The target was a DNA alkylation repair protein from Brevibacillus. Its binding site was a largely helical surface, with some loop residues, where exposed aromatic rings lay among charged side chains.

Target sequence: MLSSLLPFTLLAEREYQYVAMDLLEKRKKQLTPEHLPWIVHWITTKSWWDTVDYLAAHTTGKLFSLYPELIRPNVTAWVQGDDIWLARTAILFQLSYKAKTDQELLFSLIESCAASNQFFIQKAIGWSLREYAKTEPEAVRGFAERTVLSNLSKREALKHLG

The starting binder was a three-helix miniprotein of 64 residues: MSREEVKQELLERLKSAKRFAKYFKKRFGDEDPDFLDYLEDEIEDQEKLIDDPEFLDEFKKNFL

Predicted starting complex, target first:
């Protein structure tokens, strides 16, 4: 049986999405792999960057920290697929991981998306690198120097490194 | 859909994002101030793009 998170398909208005986010945040330690399809459905339905970024960093990031075996099969498929919000989630789910960030995976996922001309992908690349630079500034600087990134991604990634 | 109609839809979504940021600040602002700062910065960045035809075309393509 799916949990109390199941009503996402009934969310017609953004205000209902905010209530669902509040419930998810209160129960995020109780997330299980069975919740992933519903999180994916929410990310891909009525998407906008504010709700997707919350789901990426707080919900998906938490689920994947509890169940790391879910990470690679899902995020590799997402960056190769057609849904920009799943690709953005793959780039952003480690946003709060700090020293626990899988650097090789983060850089590989960004490289998979680096040629995108989509604003929301370029911003996600820049934001994820800017945030990770707070933990590993020299790794991010080196990656940005050796990798062909869009001007927007590179400017955002290096914004606080000077 | 005309570019003016696309712009008006983007403006409505920016209003919604501002309401989300106010909700987030009230409910979670003390718990995650960095994410709140991100939301506010992103809204400001997109407001600078409201008349950018390349951004409006991308918004239409991906959301309308």

All structures here were predicted, and every outcome came from scoring their interfaces, with nothing measured. Each mutant was made from the best design so far, the incumbent, and its mutations were carried forward only if it outranked that design.

The first mutant combined aspartate 32 to glutamate with glutamine 46 to phenylalanine and came out level in the prediction. In the binder's first loop, Glu32 still touched the target's His58 but lost the hydrogen bond to it. On helix 2, Phe46 exchanged a hydrogen bond to the target's Trp49 for wider packing across Trp49, Phe119 and Phe120. The added aromatic contact may have balanced the lost polar bonds.

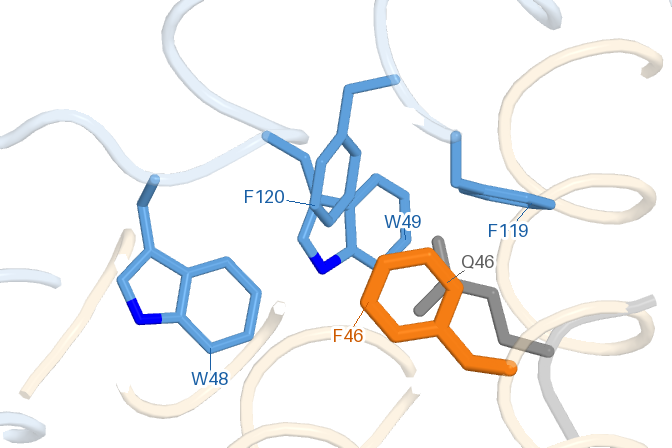
Glutamine 46 to phenylalanine, with the old side chain in gray, the new one in orange, and target residues Trp48, Trp49, Phe119 and Phe120 in blue. Here and below, any dashes link polar atoms that lie close in one sampled model; only those that persist from model to model count as bonds in the text.

Tyrosine 38 to leucine, on helix 2, was predicted to be tolerated, without benefit. The tyrosine had hydrogen-bonded to the target's Asp53 and Arg88 and rested against Trp49 and Trp127. Leucine, unable to make those bonds, lay against the target's Leu95 and Trp127. A new salt bridge from binder Asp41 to target Arg130 may have helped compensate.

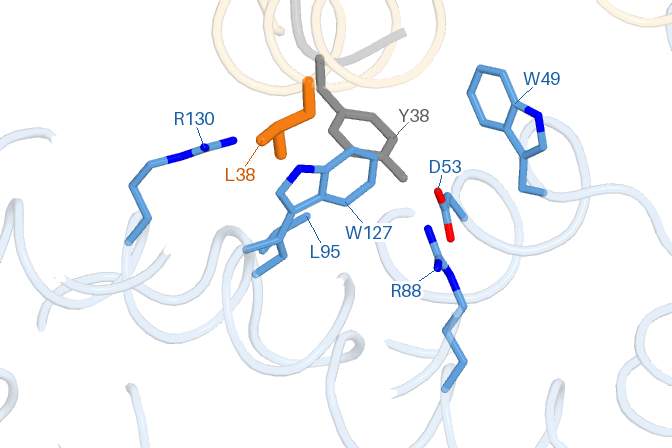
Tyrosine 38 to leucine among target residues Trp49, Asp53, Arg88, Leu95, Trp127 and Arg130.

Glutamate 58 to glutamine, on helix 3, was expected to enhance affinity, and this mutant became the incumbent. Gln58 gave up packing against the target's Phe119 but kept the hydrogen bond to its backbone, stayed against Gln118 and added a bond to the backbone of Asn117. An amide can donate hydrogen bonds as well as accept them, which probably suited this stretch of backbone better than a carboxylate did.

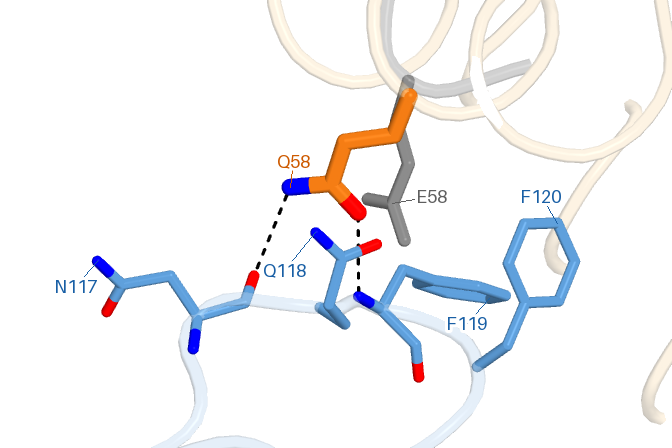
Glutamate 58 to glutamine beside target residues Asn117, Gln118, Phe119 and Phe120.

With arginine 13 to leucine, on helix 1, the design was inferior by the score. Arg13 had lain against the target's Trp48, and arginine's flat, charged tip is generally a good partner for an indole ring. The mutant could not be placed on the target with confidence, so the cause of the decline remained uncertain.

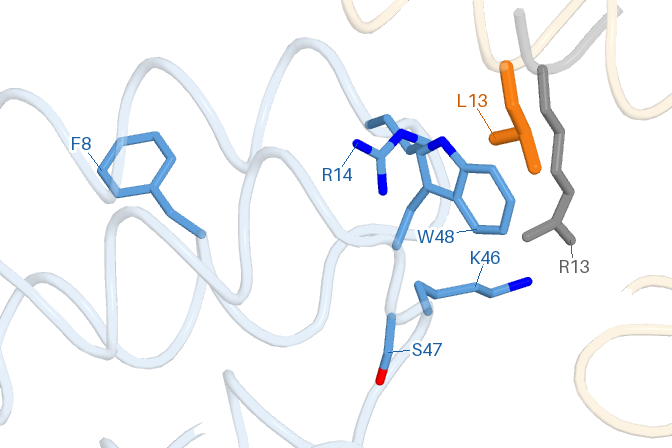
Arginine 13 to leucine near target residues Arg14, Ser47 and Trp48.

Isoleucine 43 to methionine, on helix 2, left predicted binding essentially unchanged. The isoleucine had touched the target's Trp49, whereas methionine found no consistent partner. Several other binder residues also met that tryptophan, which may have made this contact dispensable.

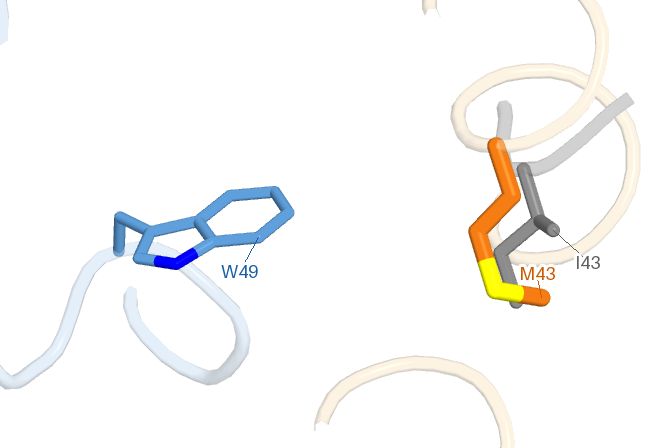
Isoleucine 43 to methionine next to the target's Trp49.

The mutant carrying aspartate 45 to tyrosine came out neither ahead nor behind in the prediction. On helix 2, Asp45 had formed a salt bridge with the target's Lys123 while sitting close to its negatively charged Glu156. Tyrosine removed both the attraction and the repulsion and packed against the target's Phe119 and Lys123, apparently an even trade.

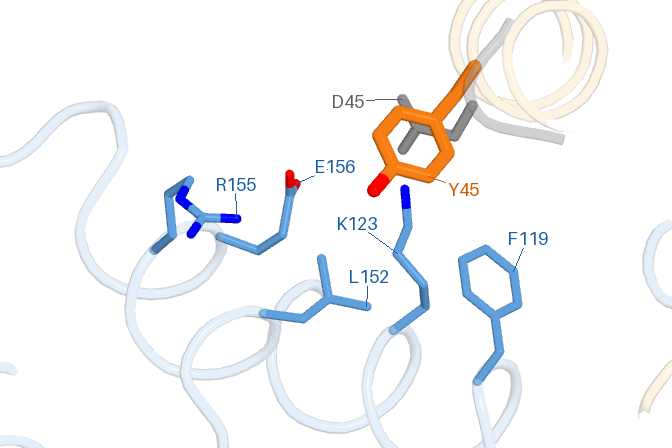
Aspartate 45 to tyrosine with target residues Phe119, Lys123 and Glu156.

Phenylalanine 28 to tyrosine, paired with aspartate 41 to serine, scored on a par with the incumbent. The ring at 28, late in helix 1, moved from the target's Glu25 to Met21 and gained a hydrogen bond to Asp22. On helix 2, Ser41 lost a salt bridge to the target's Lys159 and only grazed the surface. The two mutations may have offset each other, or each may have mattered little.

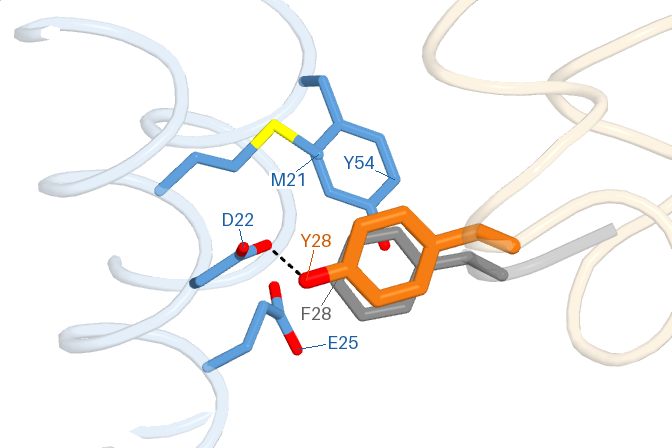
Phenylalanine 28 to tyrosine near target residues Met21, Asp22, Glu25 and Tyr54.

Tyrosine 38 to histidine together with glutamine 58 to glutamate was predicted to be neutral, so neither was kept. His38 preserved the hydrogen bond to the target's Asp53 and the contact with Trp127, but no longer reached Arg88 or Trp49. Glu58 touched the target's Gln118 without bonding to the nearby backbone. Since the second mutation undid an earlier gain, the histidine may have made up the difference, though it was not tested alone.

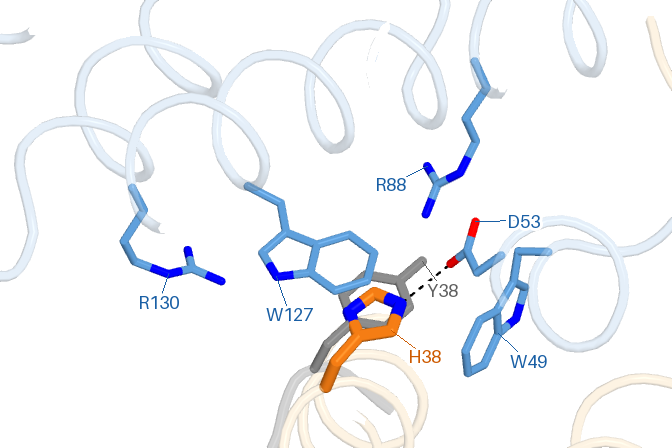
Tyrosine 38 to histidine among target residues Trp49, Asp53, Arg88 and Trp127.

Combining arginine 27 to tyrosine with phenylalanine 55 to valine was predicted to diminish binding. On helix 1, Arg27 had made a salt bridge with the target's Asp22, despite the like charge of Lys26 nearby. On helix 3, Phe55 had packed against the target's Phe119 and Phe120. Neither replacement held a lasting contact, so the missing charge, the missing ring or both could have been responsible.

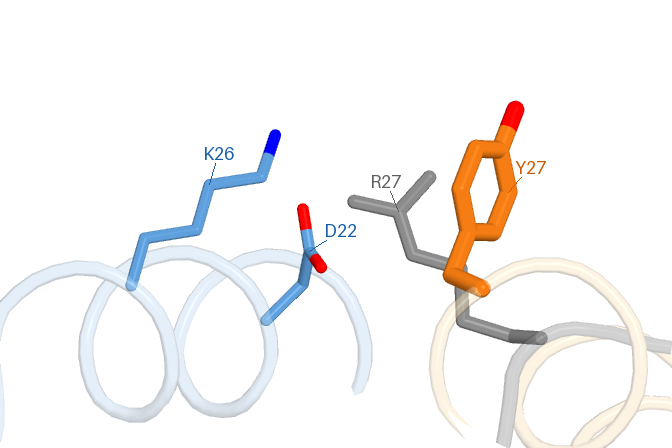
Arginine 27 to tyrosine beside target residues Asp22 and Lys26.

Glutamate 42 to methionine, on helix 2, came out ahead in the prediction and joined Gln58 in the incumbent. The glutamate had formed a salt bridge with the target's Lys123 while lying against Trp49 and Phe119. Methionine packed against the target's Trp49, Phe120 and Lys123, and binder Leu10 and Gln46 picked up contacts with target Trp48. A flexible nonpolar chain probably suited these aromatic surroundings better, since a salt bridge does not always repay the cost of drawing a charge out of water.

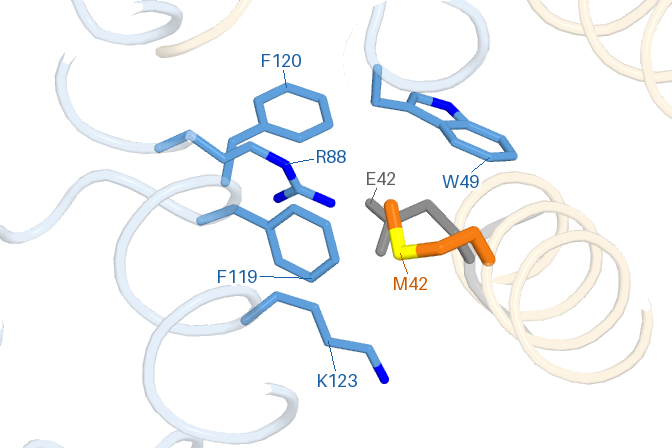
Glutamate 42 to methionine with target residues Trp49, Phe119, Phe120 and Lys123.

No real change in affinity was expected from phenylalanine 24 to tyrosine plus phenylalanine 28 to tryptophan. On helix 1, Tyr24 met the target's Tyr54 as phenylalanine had, while Trp28 touched the target's Asp22 as well as Glu25. The larger rings made no new hydrogen bonds and seemed to add little.

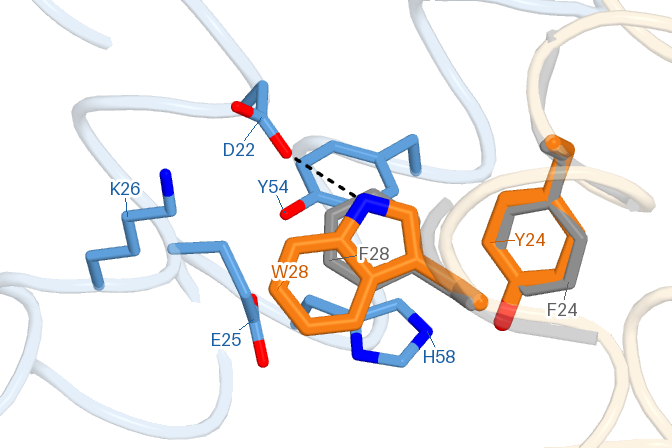
Phenylalanine 24 to tyrosine and phenylalanine 28 to tryptophan near target residues Asp22, Glu25 and Tyr54.

Phenylalanine 59 to histidine, on helix 3, was predicted to be damaging. Phe59 had rested on the target's Trp48, but histidine met Phe120 instead. Nearby, binder Asn62 lost its hydrogen bond to target Gln118, and binder Phe63 lost contact with target Ile84 and Trp85. The smaller, more polar ring may have unsettled this end of the helix.

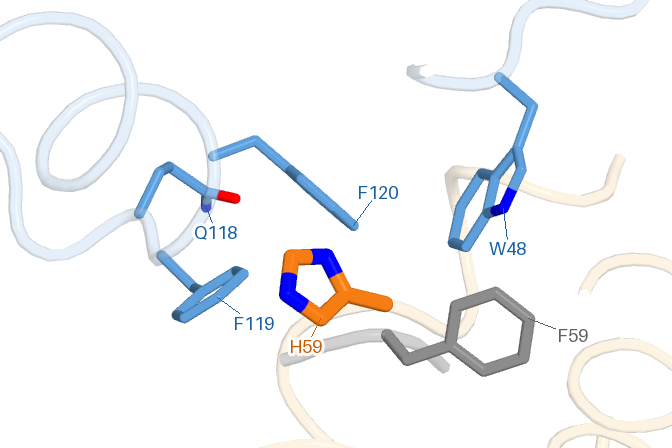
Phenylalanine 59 to histidine among target residues Trp48, Gln118, Phe119 and Phe120.

Arginine 27 to alanine was expected to reduce affinity. The salt bridge to the target's Asp22 disappeared, and the short side chain found nothing in its place. Binder Phe20 also lost a backbone hydrogen bond to target Tyr18. This single mutation suggested that losing the arginine had contributed to the earlier double mutant's decline as well.

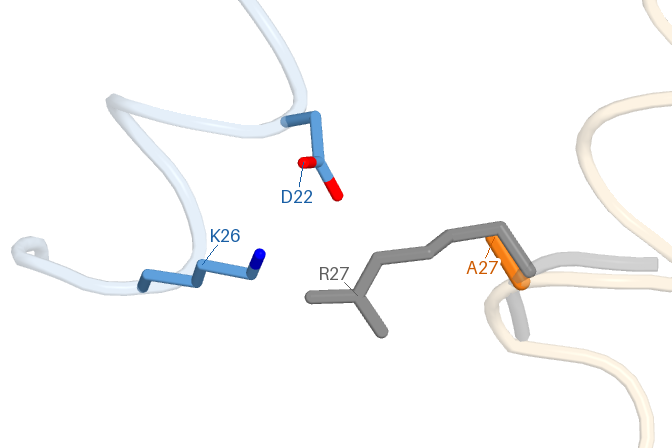
Arginine 27 to alanine beside target residues Asp22 and Lys26.

Phenylalanine 63 to tyrosine, near the end of helix 3, was about equivalent by the score. The ring kept its place against the target's Trp48, Ile84, Trp85 and Phe120, and gained a hydrogen bond to Gln118. That bond may simply have replaced one to water, leaving little net gain.

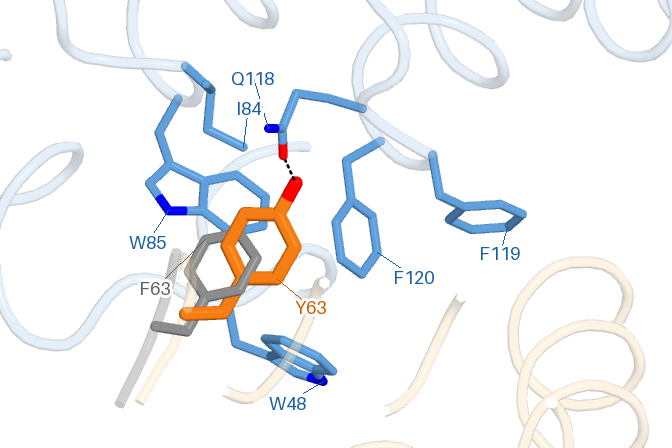
Phenylalanine 63 to tyrosine with target residues Trp48, Ile84, Trp85, Gln118 and Phe120.

A mutant with alanine 17 to serine and tyrosine 38 to histidine was superior by the score and became the incumbent. On helix 1, Ser17 stayed against the target's Trp49 and turned a simple contact with Asp50 into a hydrogen bond, as a small hydroxyl beside a carboxylate readily can. His38 held on to the target's Asp53 and Trp127 but dropped the bond to Arg88. The result fitted the earlier hint that histidine was useful, although neither mutation could be credited alone.

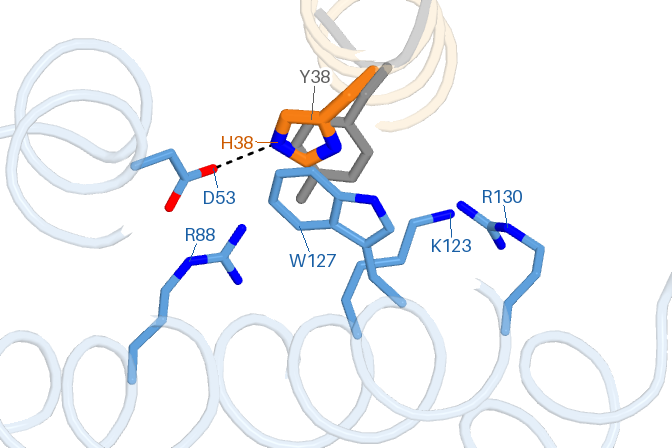
Tyrosine 38 to histidine near target residues Asp53, Arg88, Lys123 and Trp127.

Leucine 10 to valine, on helix 1, came out behind in the prediction. Leucine had reached the target's Trp48, while valine made no stable contact, and binder Gln58 also lost its packing against target Gln118. Valine is just as nonpolar but shorter and less suited to helices, and either difference could have mattered.

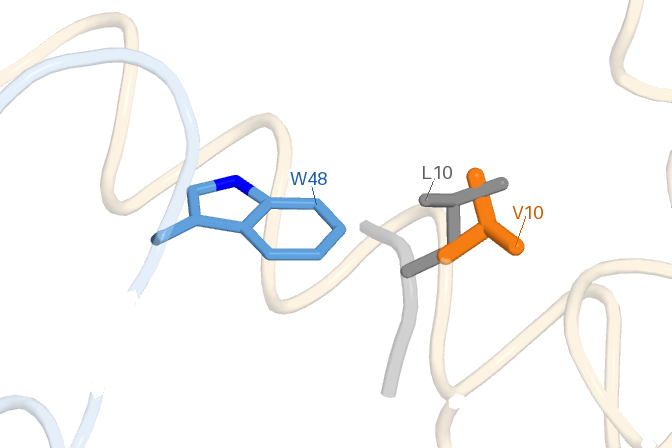
Leucine 10 to valine next to the target's Trp48.

The best design overall ranked far above the start and had a confidently predicted interface. It carried alanine 17 to serine, tyrosine 38 to histidine, glutamate 42 to methionine and glutamate 58 to glutamine.

Final sequence: MSREEVKQELLERLKSSKRFAKYFKKRFGDEDPDFLDHLEDMIEDQEKLIDDPEFLDQFKKNFL

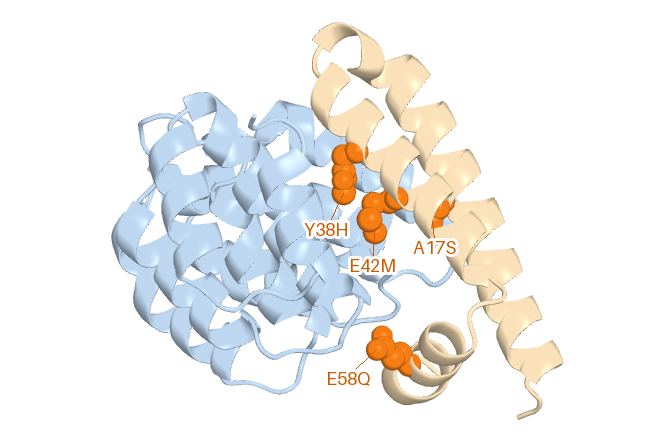
The whole final complex, with the target in pale blue, the binder in pale orange and the side chains that differ from the start as orange spheres.

The predictions favored a binder that covered this target's exposed aromatic rings with side chains long enough to reach them. Binder Leu10, Arg13 and Phe59 all met the target's Trp48, supported by phenylalanine or tyrosine at 63. Methionine was preferred to glutamate at 42, beside the target's Trp49 and Phe120. Binder Phe20 and Phe35 made broad contacts but went untested, and Phe55 was changed only alongside another residue.

Among polar groups, the predictions favored arginine at 27 for the target's Asp22, an amide at 58 for the backbone of its Asn117 and Phe119, and serine at 17 together with histidine at 38 for its Asp50 and Asp53. Binder positions 24, 28, 32, 41, 43, 45 and 46 tolerated the substitutions tried, and an extra ring or hydrogen bond did not by itself ensure a gain. The changes to avoid, by these predictions, were shortening Leu10, putting a polar ring at 59 and removing the arginine at 13 or 27.